# Mutations in a minibinder against a bacterial cold-shock protein

The target was a bacterial cold-shock protein.

Target sequence: MSGRSRQSQRRTGVVKFFNLTRGYGFIRPDGEGPDVFVHITAVNRAGMAALETGMRLSFILEPAPGGRGVQAGELQLLDGTEAERS

Starting binder sequence: NPNEELILSYLDREEYEFLLEYLVRFMRRGGSKEEIREFLRDVLDFPDIIVNAFIEEVERRMQ

Structure prediction before any mutation:
């Protein structure tokens, strides 16, 4: 039996910027890996109106629209702080 | 670099650099120029002149 439950798909990182007017930003993952695109739709699904530079989040990588890119999804604020709702 | 100057009239340098790196990686994984155009125009709502300048910069970085 080699099946695994949810494995290390959840990552953590810090918001590098979020442009609310254009509705996107980037998250720098902790550890290794490229910066991760994040769209405002994922932010709103997590109950937040926007992100701010320096926020720490956990997130998963999911396919971006168009198929080949990846984006952050299932965002959660870290450090025990509950995600803010708009 | 005229394309870079044009893009920087529209975006901050930080936004430009993060986005350019993302798009170059996208192409290195087999993404197409047309997929980049659609992403920038339709998802990010960039004007066509900015989209065209980005595509040229991505292609330059792919060399």
């Amino acid at each position: 039996m080699s099946g695994r439950s949810r494995q290390s798909q959840r990552r953590t990182g810090v918001v590098k910027f979020f442009n609310l007017t254009r509705g996107y930003g980037f998250i720098r993952p902790d550890g290794e890996g490229p910066d991760v695109f994040v769209h405002i739709t994922a932010v709103n699904r997590a109950g937040m109106a926007a992100l701010e530079t320096g926020m720490r989040l956990s997130f998963i990588l999911e396919p971006a629209p168009g198929g080949r890119g990846v984006q952050a999804g299932e965002l959660q604020l870290l450090d025990g702080t509950e995600a803010e709702r708009s | 670099n005229p394309n870079e100057e044009l893009i920087l009239s529209y975006l901050d340098r930080e936004e430009y650099e993060f986005l350019l790196e993302y798009l170059v990686r996208f192409m290195r994984r087999g993404g197409s120029k047309e997929e980049i155009r659609e992403f920038l125009r339709d998802v990010l709502d960039f004007p066509d002149i900015i989209v065209n300048a980005f595509i040229e910069e991505v292609e330059r970085r792919m060399q």

All structures and outcomes were computed, with each mutation's effect inferred from a predicted interface rather than measured.

Variant 1. Following the introduction of glutamines in place of the binder's Phe26 and Gly31, the complex was predicted to be less stable. Phe26, in helix 2, had rested against target Arg68 and Gly69, whereas glutamine found no lasting partner. Gln31 only grazed that loop, and binder Tyr22 lost its hydrogen bond to the backbone of target Val70. The starting design remained the running best.

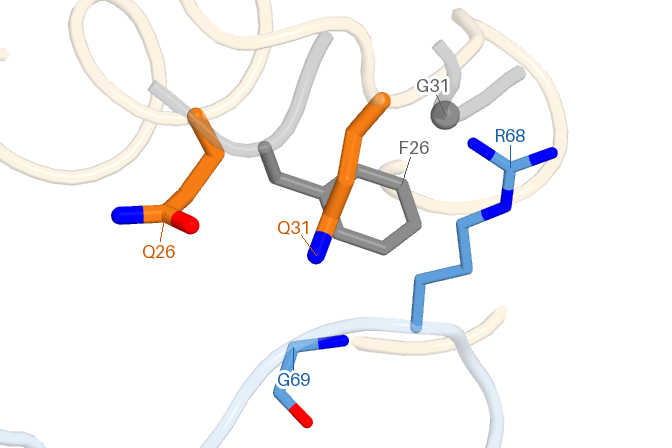
Glutamines at binder positions 26 and 31 near target Arg68 and Gly69, with old side chains gray, new ones orange and target residues blue. Here and below, any dashes link polar atoms that lie close in one sampled model; only those that persist from model to model count as bonds in the text.

Variant 2. Glutamine in place of Glu14 yielded a binder predicted to grip more firmly than the running best. Both side chains lay against target Phe17, but neighbouring Glu15 in helix 2 now hydrogen-bonded to target Tyr24. A neutral amide may suit the aromatic ring better than a carboxylate does. Gln14 was kept.

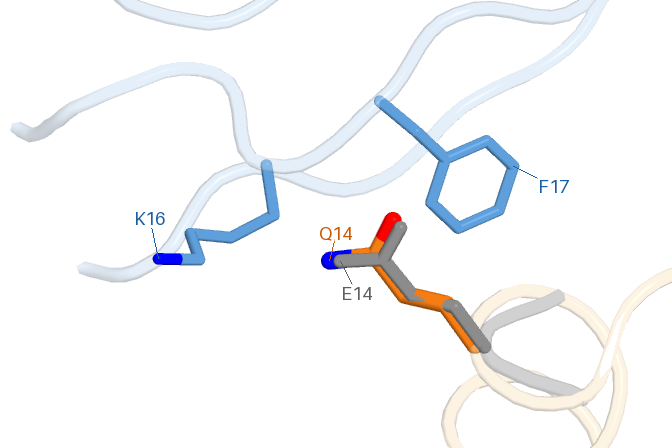
Glutamine in place of Glu14, beside target Lys16 and Phe17.

Variant 3. Methionine in place of Glu15 seemed highly unfavorable to predicted binding and was dropped. Glutamate had touched target Phe17 and hydrogen-bonded to target Asn19 and Tyr24. The variant could not be placed reliably on the target, probably because methionine cannot replace those bonds.

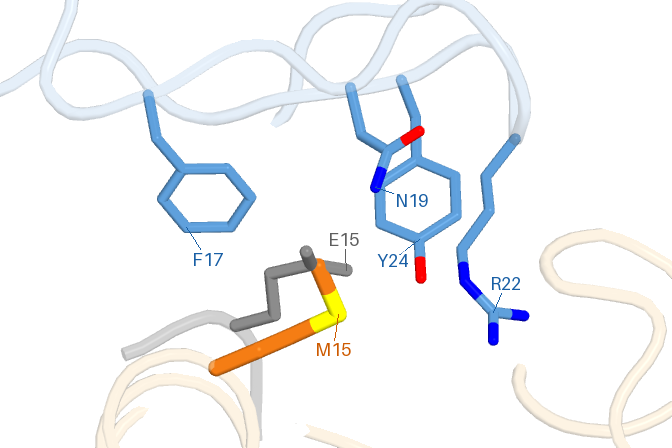
Methionine in place of Glu15, with target Phe17, Asn19, Arg22 and Tyr24.

Variant 4. With valine in place of Gln14 and phenylalanine in place of Leu44, the binder was a much weaker predicted hit than the running best. Position 14 still met target Phe17, and position 44, in helix 3, still met target Tyr24 and Phe37. Binder Glu21 approached the like-charged target Asp35, but the contacts did not clearly explain so large a loss. Neither mutation was kept.

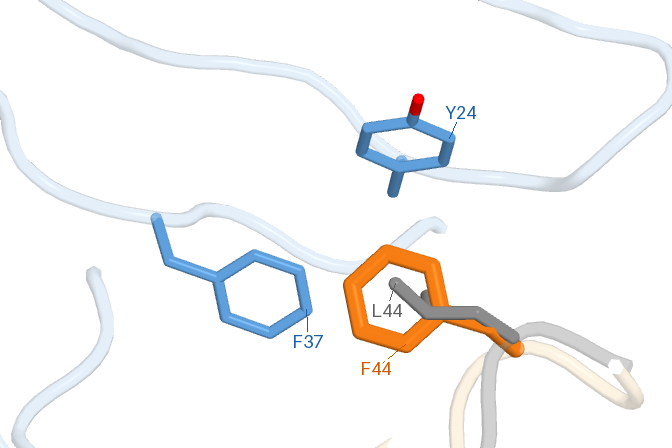
Phenylalanine in place of Leu44, with target Tyr24 and Phe37.

Variant 5. The binder received tryptophan in place of Tyr10 and glutamine in place of Gly30, and its predicted grip loosened. Tryptophan, in helix 1, still lay against target Arg22 but lacked tyrosine's backbone and side-chain hydrogen bonds to it. The backbone bond from loop position 30 to target Arg68 also disappeared, and binder Glu21 again neared target Asp35. Either mutation could have been responsible, and both were discarded.

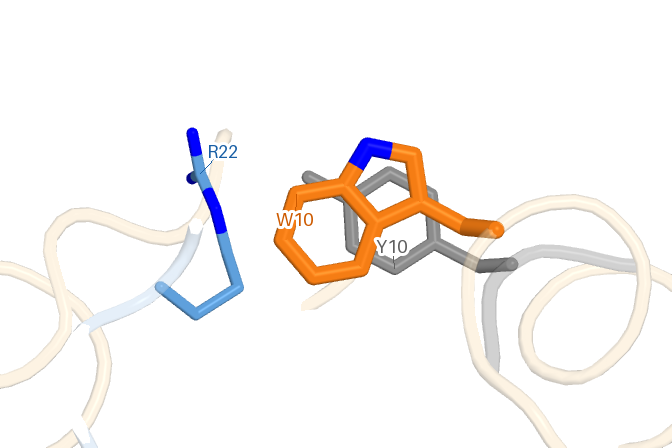
Tryptophan in place of Tyr10, beside target Arg22.

Variant 6. With tyrosine in place of Phe39, the modelled complex was far less stable. Phe39, in helix 3, had pressed against target Phe37, and the variant had no dependable binding arrangement. The added hydroxyl may have lacked room or a polar partner. Phenylalanine stayed.

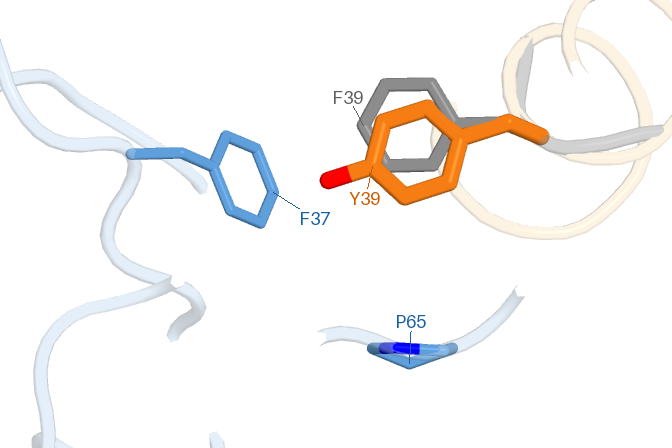
Tyrosine in place of Phe39, overlaid on the earlier design's pose, with target Phe37 and Pro65.

Variant 7. Asparagine in place of Arg25, together with glycine in place of Glu35, gave a much weaker predicted grip. Arg25, in helix 2, had leaned on target Pro34, while Glu35, in helix 3, had only brushed target Gly66 and Arg68. These modest contacts hardly explained why the variant's position became uncertain. The pair was set aside.

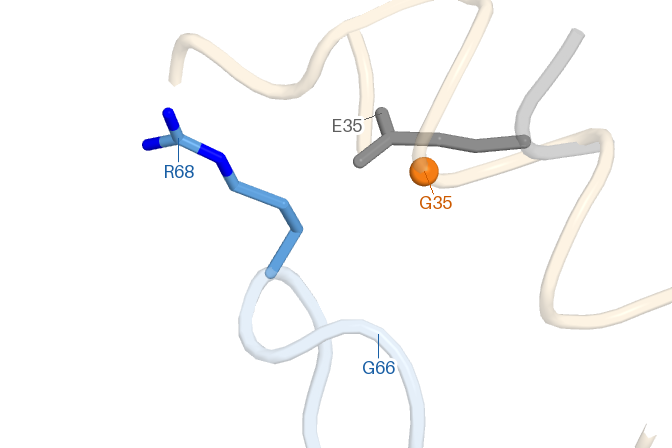
Glycine in place of Glu35, near target Gly66 and Arg68.

Variant 8. Glutamine in place of the binder's Phe26, with tryptophan in place of Phe46, appeared very unfavorable to predicted binding. Position 26 left target Arg68 and Gly69 and merely skimmed target Pro34. Loop position 46 traded a faint contact with target Arg22 for one with Tyr24. Binder Val43 gained contact with target Phe37, but this apparently did not compensate, and the running best stood.

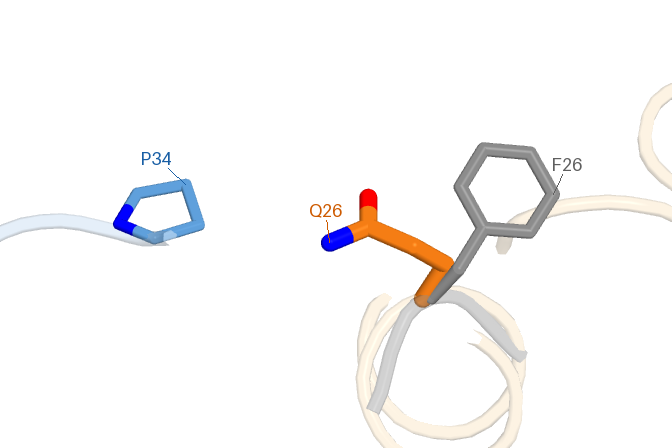
Glutamine in place of binder Phe26, near target Pro34, with the old binder overlaid on the new pose.

Variant 9. The binder with glutamate in place of Gln14 and phenylalanine in place of Tyr22 was a far weaker predicted hit. Glu14 slipped off target Phe17 and only grazed Lys16. Phe22 still met target Phe26 and Phe37 but had no hydroxyl to bond with the Val70 backbone. Both the lost bond and the reversal of variant 2 probably contributed. Neither mutation was retained.

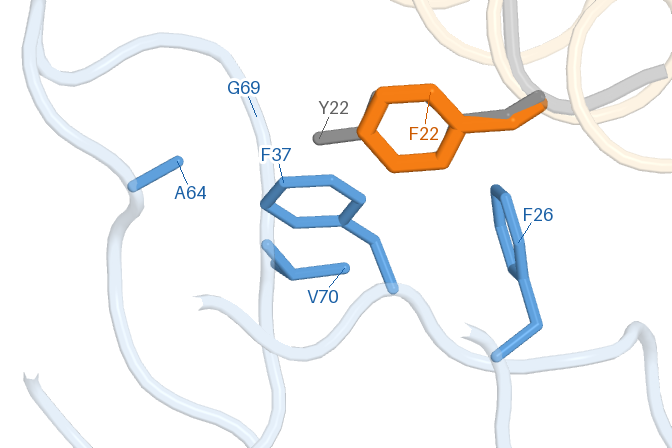
Phenylalanine in place of Tyr22, with target Phe26, Phe37, Ala64, Gly69 and Val70.

Variant 10. Tryptophan was put in place of Phe18, and the predicted grip loosened greatly. Phe18, in helix 2, had nestled among target Lys16, Phe17, Phe26 and Asp35. No convincing arrangement emerged with tryptophan, suggesting that the site could not hold the larger ring system. Phe18 remained.

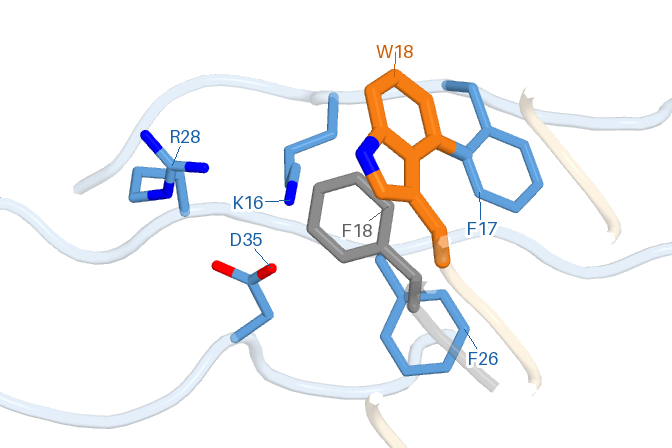
Tryptophan in place of Phe18, among target Lys16, Phe17, Phe26, Arg28 and Asp35.

Variant 11. Following the introduction of phenylalanine in place of Tyr10 and leucine in place of Val43, the complex was predicted to be more stable. Phe10 stayed against target Arg22 without tyrosine's hydrogen bonds. In helix 3, valine had touched target Pro65, whereas the longer leucine reached Phe37 and His39. That packing may have explained the gain, which came despite binder Glu21 nearing target Asp35, although neither mutation was tested alone. Both were carried forward.

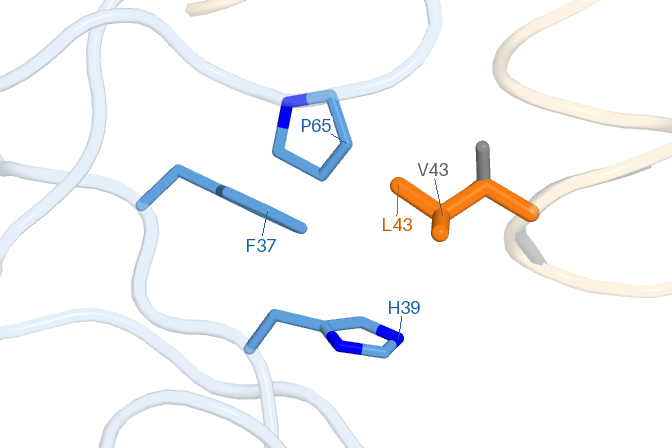
Leucine in place of Val43, with target Phe37, His39 and Pro65.

Variant 12. Methionine in place of the binder's Phe26 yielded a firmer predicted grip and joined the running best. It kept contact with target Arg68, though not Gly69, and binder Glu21 no longer sat close to target Asp35. A flexible nonpolar chain may have fitted the target loop more easily than a rigid ring.

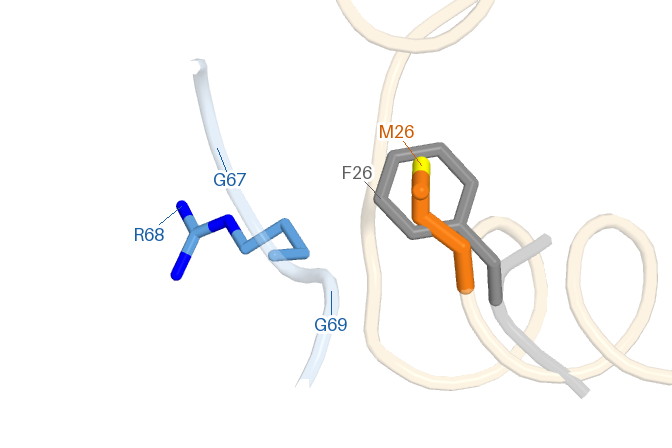
Methionine in place of binder Phe26, beside target Gly67, Arg68 and Gly69.

Variant 13. Glutamine in place of Glu35 seemed inconsequential for predicted binding and was not adopted. Its contact shifted from target Gly67 to Arg68. The negative charge apparently contributed little in this design.

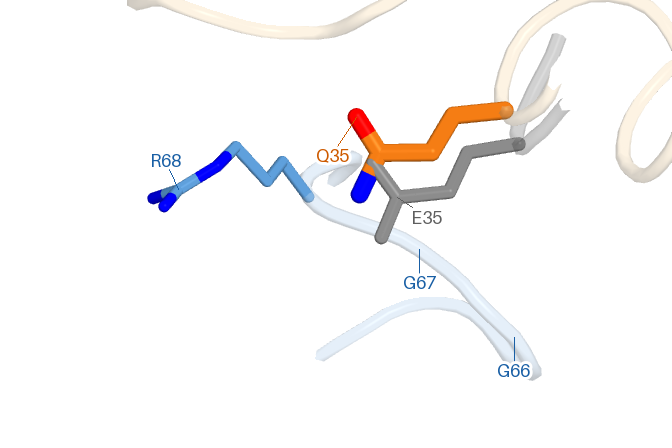
Glutamine in place of Glu35, with target Gly66, Gly67 and Arg68.

Variant 14. Given asparagine in place of Arg25 and glycine in place of Glu35, the binder was a stronger predicted hit than the running best, which it replaced. Both positions retreated to faint contacts, with target Pro34 and Gly66 respectively, while binder Glu38 settled against Gly66. Smaller residues may have let the target loop approach helix 3. The same pair had fared very badly in variant 7, so its effect apparently depended on the mutations adopted since.

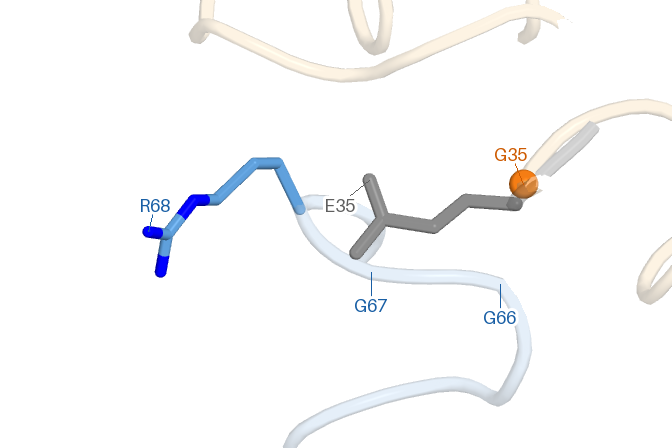
Glycine in place of Glu35, with target Gly66, Gly67 and Arg68.

Variant 15. The binder was altered by tryptophan in place of Phe10, and its predicted grip stayed about the same. Either ring lay against target Arg22, with a backbone hydrogen bond present in both cases. This hinted that Gln30 had caused the loss in variant 5, although the background differed. Phe10 was retained.

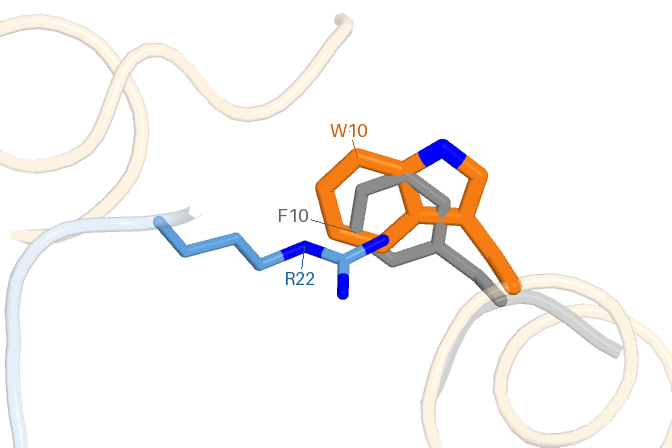
Tryptophan in place of Phe10, beside target Arg22.

Variant 16. With histidine in place of Phe18 and lysine in place of Phe39, the computed complex was much less stable. His18 hydrogen-bonded to target Asp35 but lost Lys16, while Lys39 stayed on target Phe37 and bonded to Gln71. Binder Glu15 gained a salt bridge to target Arg22, but binder Arg29 lost its bond to the target's Arg68 backbone. New polar contacts seemingly could not replace two hydrophobic rings, and both mutations were dropped.

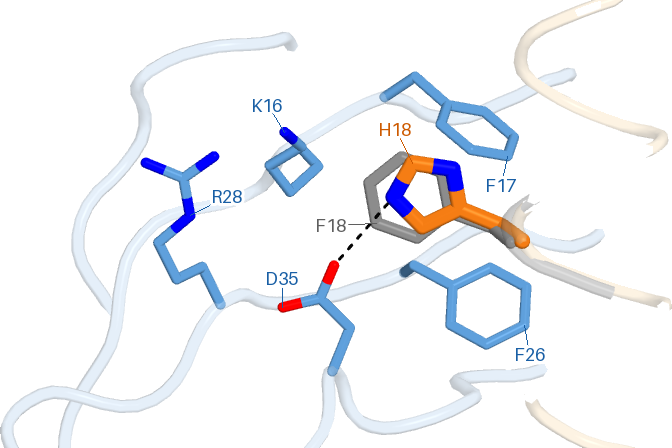
Histidine in place of Phe18, among target Lys16, Phe17, Phe26, Arg28 and Asp35.

Variant 17. Glutamine in place of Met26 produced a binder expected to grip less firmly. Methionine had lain against target Arg68 and Gly69, whereas glutamine touched only Gly69 and hydrogen-bonded to its backbone. Nonpolar contact with the arginine was probably worth more, consistent with variants 1 and 8. Met26 stayed.

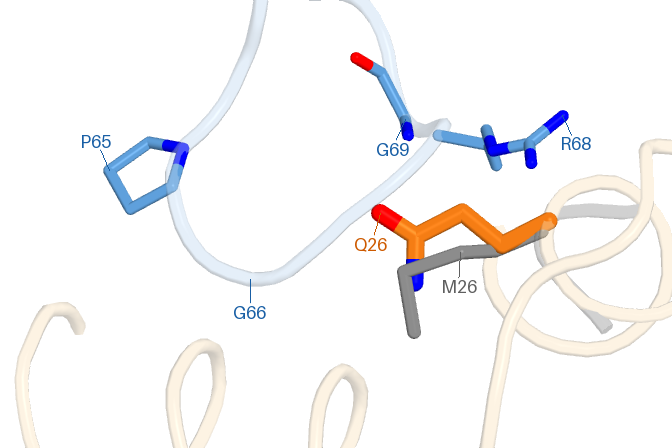
Glutamine in place of Met26, with target Pro65, Gly66, Arg68 and Gly69.

Variant 18. Aspartate in place of Gly30, with tryptophan in place of Gly31, seemed strongly unfavorable to predicted binding. Both loop glycines had only brushed target Arg68. Asp30 found no stable partner, while Trp31 covered target Arg68 and Gly69, and binder Glu38 formed a salt bridge to Arg68. However, binder Met26 lost Arg68 and binder Glu15 lost target Tyr24, suggesting that the altered loop disturbed established contacts. Neither mutation was kept.

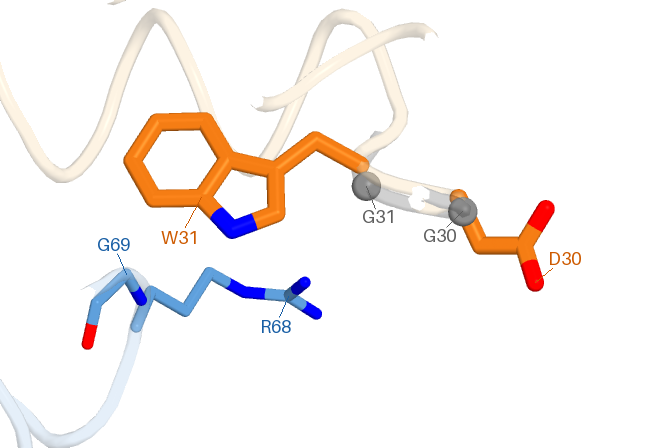
Aspartate and tryptophan in place of Gly30 and Gly31, near target Arg68 and Gly69.

The best design overall was variant 14, which carried Phe10, Gln14, Asn25, Met26, Gly35 and Leu43. It was predicted to bind far better than the starting design, with a confidently modelled interface.

Final binder sequence: NPNEELILSFLDRQEYEFLLEYLVNMMRRGGSKEGIREFLRDLLDFPDIIVNAFIEEVERRMQ

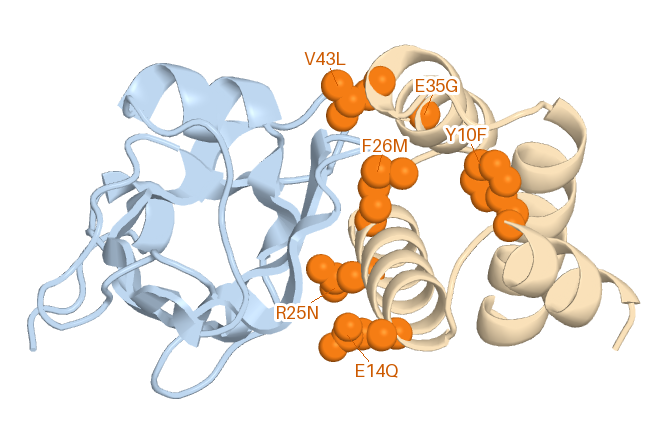
The final complex, with the target pale blue, the binder pale orange and side chains that differ from the start as orange spheres.

The predictions favored covering the aromatic residues on the target's strands with closely fitted hydrophobic side chains. Binder Phe18 lay on target Phe17 and Phe26, while binder Phe39, Leu43 and Leu44 gathered around target Phe37. Binder Tyr22 combined ring packing with a hydrogen bond to the target's Val70 backbone. Alongside these, the predictions favored glutamate at binder position 15, bonding to target Asn19 and Tyr24, and neutral glutamine at 14.

At the target's loops, they favored an aromatic ring at binder position 10 against Arg22, and methionine at 26 against Arg68. Small residues at 25 and 35 helped as a pair, but only in the later background. The changes to avoid were enlarging Phe18 or Phe39, removing the polar group of Glu15, and placing glutamine at 26. Variants that replaced Gly30, Gly31 or Tyr22 also lost ground, though always with a second mutation present. Extra hydrogen bonds or salt bridges did not improve predicted binding when established packing was lost.